A phenylalanine on one of the target's helices, with small glycines on the helical surfaces nearby, marks the site for this nanobody. The target is a gene transfer agent family protein from Hyphomicrobiales.

Target sequence: MANKNRGEVSFEASGKMWTMKVGTSAMCEIEAATGKSIAEVGQALGDQKTATITLLRAVFWGALQDQHEGTTLKEAGSLMDEVGVQRVGELIGEAFQLAFPQKTAGASDPRKATAA

Starting nanobody: EVQLLESGGGEVQPGGSLRLSCAASGFTLGDYAMSWYRQAPGKQREWVSTIFNPLISMYAESVKGRFTISRDNAKNTLYLQMSSLRAEDTAVYYCAKLKSPSLFGANNEEQVDYWGQGTLVTVKP

Computed backbone of the complex, before any changes:
Amino acid sequence: MANKNRGEVSFEASGKMWTMKVGTSAMCEIEAATGKSIAEVGQALGDQKTATITLLRAVFWGALQDQHEGTTLKEAGSLMDEVGVQRVGELIGEAFQLAFPQKTAGASDPRKATAA
Amino acid sequence: EVQLLESGGGEVQPGGSLRLSCAASGFTLGDYAMSWYRQAPGKQREWVSTIFNPLISMYAESVKGRFTISRDNAKNTLYLQMSSLRAEDTAVYYCAKLKSPSLFGANNEEQVDYWGQGTLVTVKP
Repeated sequence: MANKNRGEVSFEASGKMWTMKVGTSAMCEIEAATGKSIAEVGQALGDQKTATITLLRAVFWGALQDQHEGTTLKEAGSLMDEVGVQRVGELIGEAFQLAFPQKTAGASDPRKATAA
Repeated sequence: EVQLLESGGGEVQPGGSLRLSCAASGFTLGDYAMSWYRQAPGKQREWVSTIFNPLISMYAESVKGRFTISRDNAKNTLYLQMSSLRAEDTAVYYCAKLKSPSLFGANNEEQVDYWGQGTLVTVKP
């Protein structure tokens, strides 16, 4: 049972509930597995040239470590096969959205060009 | 020059569905992250959804499970399929092209490069 207020995202696979969280442990594991900083991972995931299946698996795997320590990259790949790569992409996006507060109060100050 | 032209807005009953389209010109839509925003009367414009690539999309919590963002690269067109519409979904909906593909700041208006003109969606009381 995932709690979005705690940055958790859940899905069902193989008759079991799985919970993802991009917390500190996940970020460390992802950085180690990819050789990229977490900021670089966020960039790479959004760019279709660099959002490879290998990257998705590493991120998905890392997000599982918080509550499912011991899940291997091979097992994460098998879960991706079962759940579907598109669904995994959605789960990754949601986990990042919850982990990194993306809402800013910085409403752009639209140019209210008052003719002088 | 970049242009974004929304269409598909209209009046709909609660629980109904609409599909919004955003025809893009002046750039290849599939090379960029693309978003939908909406603005209800008297309220701040709010983020609805972003598609980064065929695998990764994000949704505002208020629309998750009801709205689906997609695109057709052959038609250079972005879509928003809206279902289970509610009165609070009434707004002008804007298509937006983002400056950066980064997942960080995806719902931040400062990341918007170009806006469309908007299309009105009205969900009747």

That phenylalanine, F96, meets the binder's CDR3 loop, while CDR2 lies against target L45, G89 and G93. Numbering runs sequentially along each chain. All structures and effects on binding here come from computation, not experiment. Each variant is compared with the working design, the best one so far.

## S102P

Binder S102, in CDR3, rests against target Q43. Is the S102P variant predicted to be the better binder?

No, it is predicted to be worse. Proline only grazes target G46, the binder shifts, and its P54 loses a backbone hydrogen bond to target Q86. The rigid ring may distort the loop.

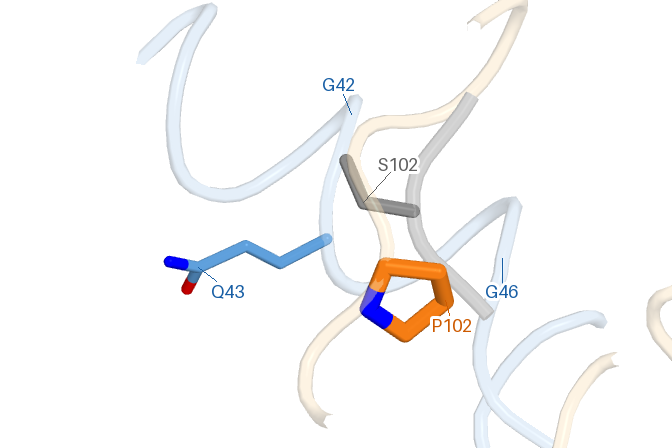
S102P, with the old side chain gray, the new one orange, and target G42, Q43 and G46 blue. Each close-up shows one of several predicted models, with close polar atoms joined by dashes; some don't hold up in repeat predictions, and the text doesn't count them.

## I56D+N107D

Binder I56 sits against target L45 and G89, and binder N107 against target Q102. After I56D+N107D, does predicted binding go down?

Yes, sharply, and the binder cannot be placed reliably. Burying a charge beside a leucine is a plausible cause, but the two substitutions are not separated.

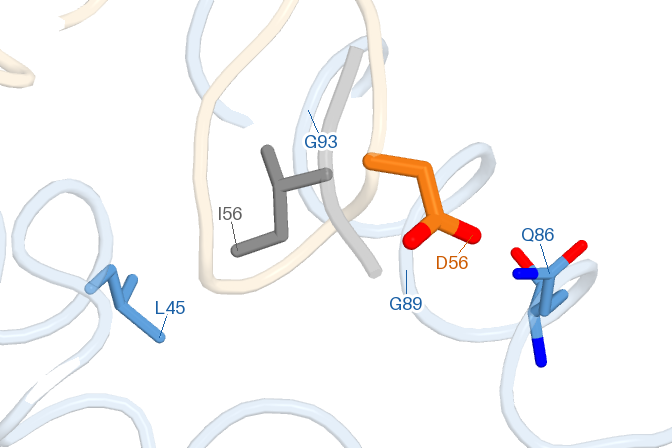
I56D laid onto the earlier pose, with target L45, Q86, G89 and G93.

## S100K

In CDR3, binder S100 just brushes target Q43. Is S100K likely to hurt the interaction?

Yes, the prediction is that it does. Lysine finds no lasting partner, and neighboring binder P101 trades its contact with target Q43 for a backbone hydrogen bond to D47. The longer side chain may unsettle the loop.

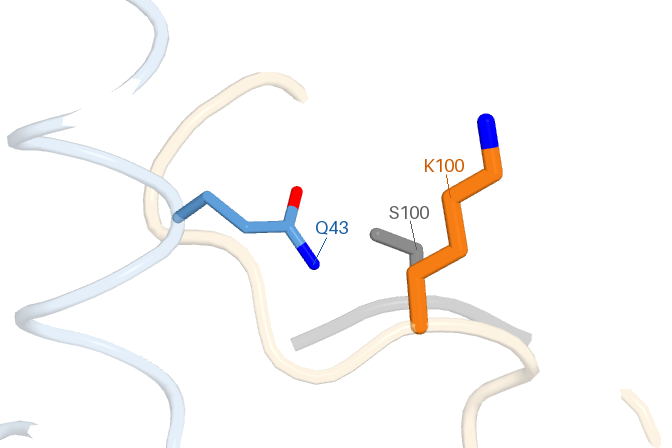
S100K beside target Q43.

## P101Y

Binder P101 lies against target Q43, G46 and D47. Does P101Y give better predicted affinity than the working design has?

No, poorer. Tyrosine keeps G46 and D47 but leaves Q43, and the pose moves. Compact proline may hold CDR3 in a more suitable shape.

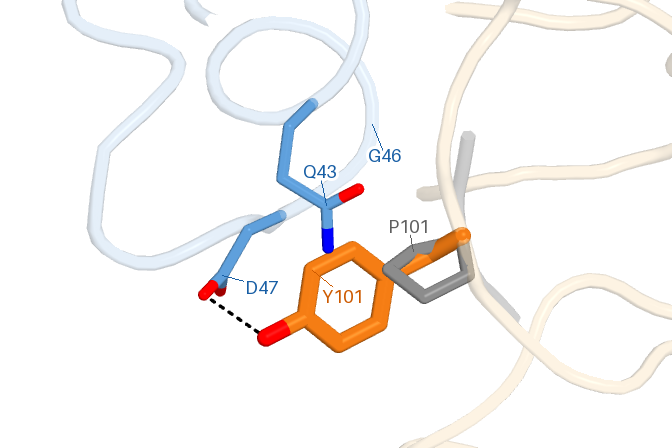
P101Y with target Q43, G46 and D47.

## S102D

Binder S102 leans on target Q43. Would S102D be expected to raise or lower binding?

Neither: it comes out about level, and serine stays. Aspartate keeps the Q43 contact, although binder P54 and P101 lose contacts. A small polar replacement seems tolerable here.

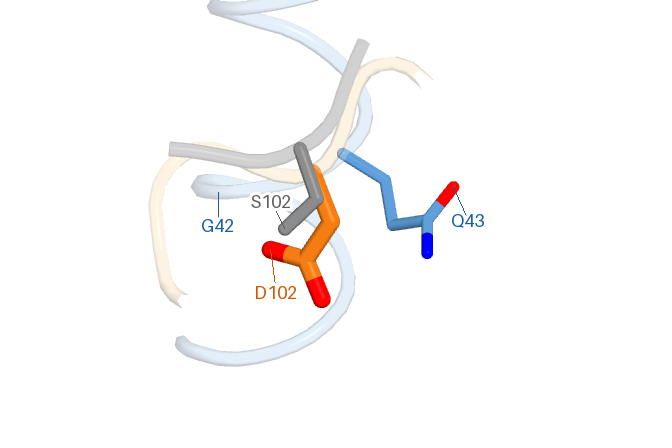
S102D with target G42 and Q43.

## F52H

In CDR2, binder F52 covers target G46. Is F52H predicted to make a better binder?

No, a comparable one, so phenylalanine remains. Histidine covers the same glycine, suggesting that either flat ring can lie on this exposed backbone.

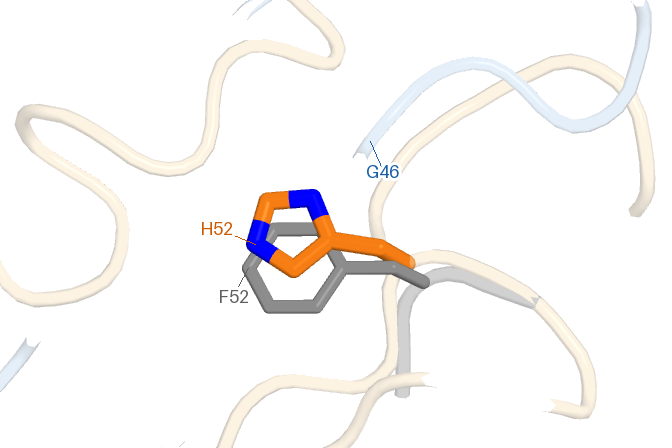
F52H beside target G46.

## S102Y+L103Q

Binder S102 touches target Q43, while binder L103 nestles among target G42, L45 and F96, its backbone hydrogen-bonded to that of G42. Does modelled binding fall after S102Y+L103Q?

Yes, a long way, and the binder adopts a different pose. Tyrosine lands on target G89 and E90, while glutamine keeps F96 and moves its backbone bond to G46. A polar amide probably suits this greasy patch poorly, though the bulky tyrosine could also be responsible.

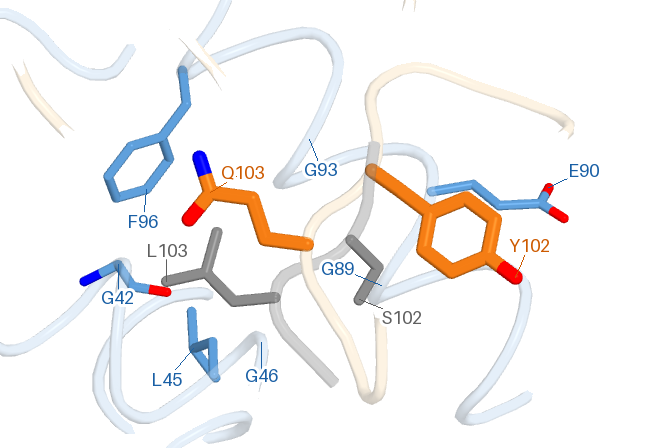
S102Y+L103Q, with the old binder laid onto the new pose, near target G46, G89, E90 and F96.

## G105Q

Binder G105, in CDR3, makes only glancing contact with target Q102. Should we expect G105Q to hurt the interaction?

No, it is predicted to help, and it enters the working design. Glutamine has no steady target contact. Binder S100 gains a backbone hydrogen bond to target Q43, while binder P101 loses its packing. These contacts do not clearly explain the gain; replacing flexible glycine may steady the loop.

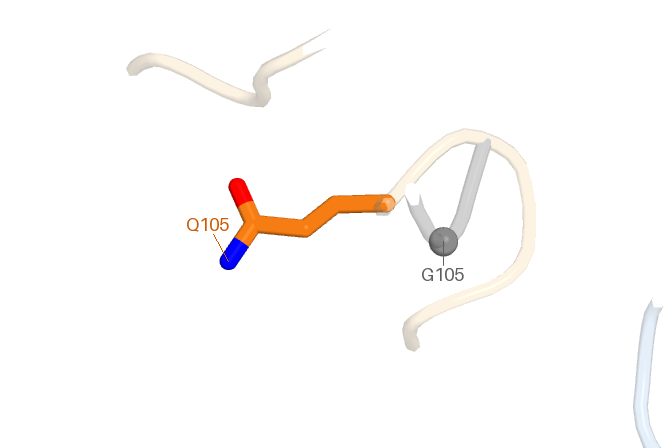
G105Q, with no target residue near enough to draw.

## L103F

Binder L103 fits against target G42, L45 and F96. Does L103F improve computed affinity over the working design?

No, it is far poorer. The ring keeps G42 and L45 but reaches target I92 and G93 in place of F96, and binder S100 and S102 lose their hold on Q43. The backbone bond to G42 survives, so side-chain shape is the likely problem.

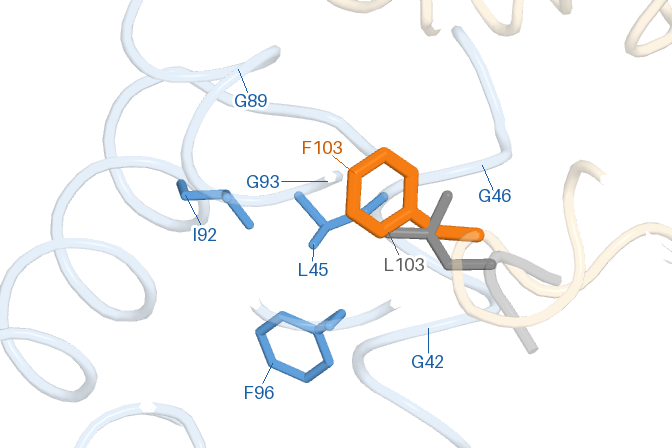
L103F among target G42, L45, I92, G93 and F96.

## I56H

In CDR2, binder I56 spans target L45 and G89. Would I56H be expected to strengthen or weaken binding?

Weaken it, greatly. Histidine hydrogen-bonds to the G89 backbone and touches target I92, but gives up L45. The new bond apparently cannot repay the lost hydrophobic fit.

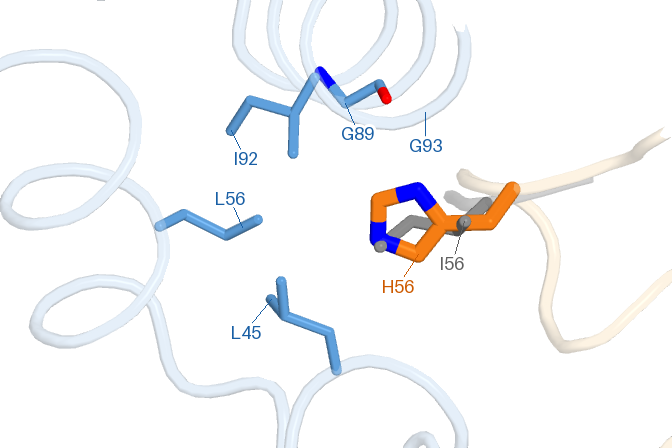
I56H with target L45, G89 and I92.

## I56R

Binder I56 still occupies its place by target L45 and G89. With I56R, does predicted binding drop?

Yes, steeply, and no trustworthy pose emerges. Taken with the aspartate and histidine variants, this suggests that the spot needs a compact nonpolar side chain.

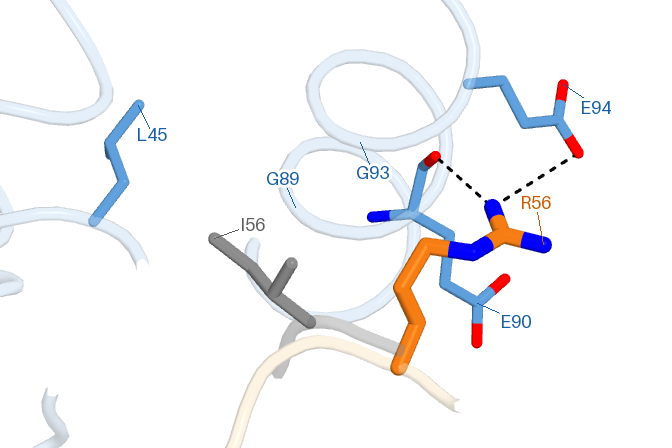
I56R with target L45, G89, E90 and E94.

## F104L

Binder F104, in CDR3, contacts target I38, A39, G42, F96 and F100. Is F104L likely to harm the interaction?

No, predicted binding improves, and the substitution is kept. Leucine retains A39, F96 and F100, and both it and binder N107 gain backbone hydrogen bonds to target Q102. A smaller hydrophobic side chain may let the loop settle more comfortably, despite touching less.

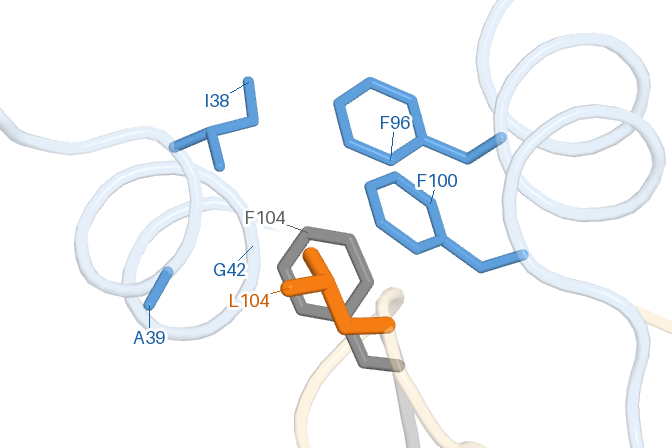
F104L among target I38, A39, G42, F96 and F100.

## S100T+N108Q

The backbone of binder S100 hydrogen-bonds to target Q43, while binder N108 has no stable partner. Does S100T+N108Q bring better predicted affinity?

No, it is poorer. Threonine loses that bond, glutamine merely skims target P101 and Q102, and binder N107 loses a hydrogen bond to the target K103 backbone. The lost bonds may explain the decline, but neither substitution can be singled out.

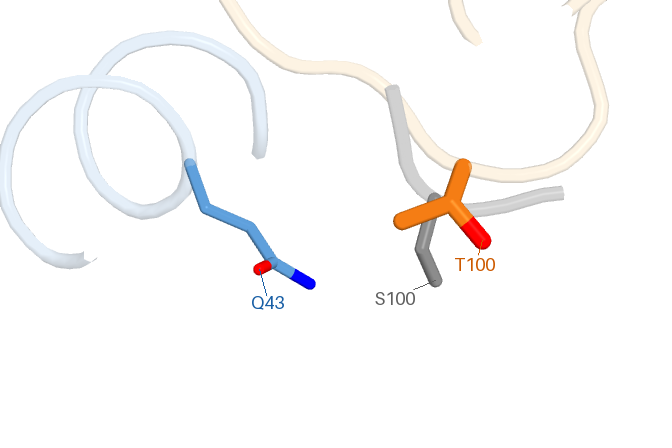
S100T beside target Q43.

## S102Q+N107I

Binder S102 now lightly touches target A39, G42 and Q43, and binder N107 hydrogen-bonds to target Q102 and K103. Would S102Q+N107I be expected to raise or lower binding?

Lower it. Glutamine bonds to the A39 and Q43 backbones, but isoleucine only rests on target Q102. The pose shifts, and binder S100 and A106 lose backbone hydrogen bonds too. The losses along CDR3 seem to outweigh the gains.

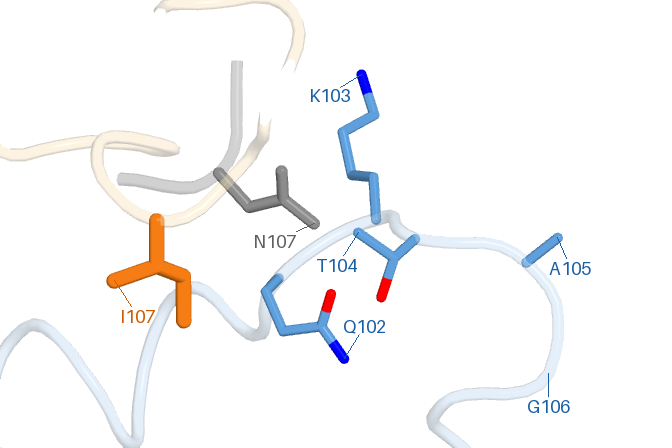
N107I beside the target stretch from Q102 to G106.

## M58Q+Y59R

In CDR2, binder M58 lies across target G93, F96 and Q97, and the backbone of binder Y59 bonds to Q97. Is M58Q+Y59R predicted to bind better?

Yes, and both substitutions join the working design. Glutamine leaves F96 but stays against G93 and Q97, adding a hydrogen bond to the G93 backbone. Arginine preserves the bond to Q97. The amide may suit the backbone that glycine leaves accessible, though either substitution could supply the gain.

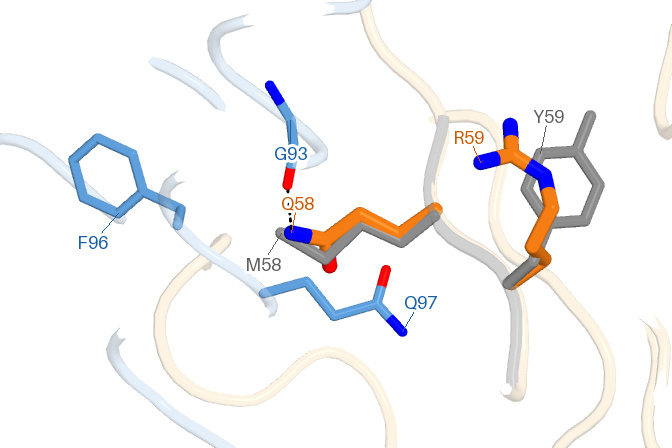
M58Q+Y59R with target G93, F96 and Q97.

## L104Y+Q105K

Binder L104 touches target A39, F96 and F100, while binder Q105 has no lasting contact. After L104Y+Q105K, does computed binding go down?

Yes, it does. Tyrosine loses F96, lysine reaches F100, and the pose shifts. The larger ring may fit less well, consistent with leucine outperforming phenylalanine, but lysine may contribute.

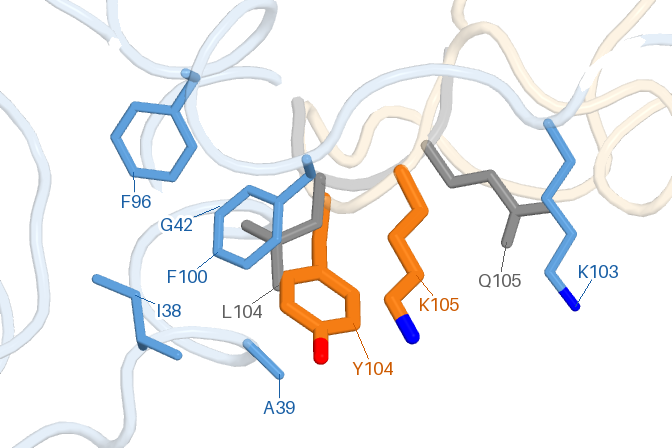
L104Y+Q105K with target A39, F96, F100 and K103.

## The resulting design

The best design carries M58Q+Y59R+F104L+G105Q. Its interface is confidently modelled, and it is predicted to bind far better than the starting nanobody.

Final sequence: EVQLLESGGGEVQPGGSLRLSCAASGFTLGDYAMSWYRQAPGKQREWVSTIFNPLISQRAESVKGRFTISRDNAKNTLYLQMSSLRAEDTAVYYCAKLKSPSLLQANNEEQVDYWGQGTLVTVKP

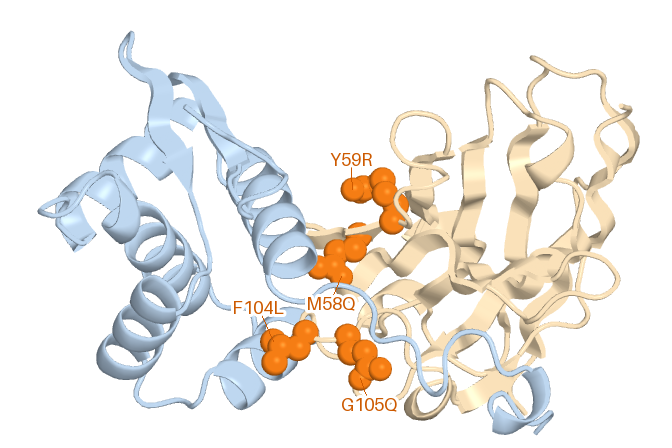
The final complex, with the target pale blue, the binder pale orange and the substituted side chains as orange spheres.

The predictions favor medium-sized aliphatic side chains at the center of the interface: binder I56 against target L45 and G89, L103 against L45 and F96, and L104 against A39, F96 and F100. Hydrogen bonds involving backbone surround them, from binder N53, Q58, R59 and L103 to target L45, G93, Q97 and G42 respectively. On the binder, glutamine is preferred to glycine at 105, and Q58 and R59 are favored as a pair, while 52 tolerates histidine and 102 aspartate.

They argue against polar or charged residues at binder position 56, an aromatic ring at 103, and changes such as S100K, P101Y and S102P that appear to disturb CDR3. On this target, an added hydrogen bond looks worthwhile only when the surrounding fit survives.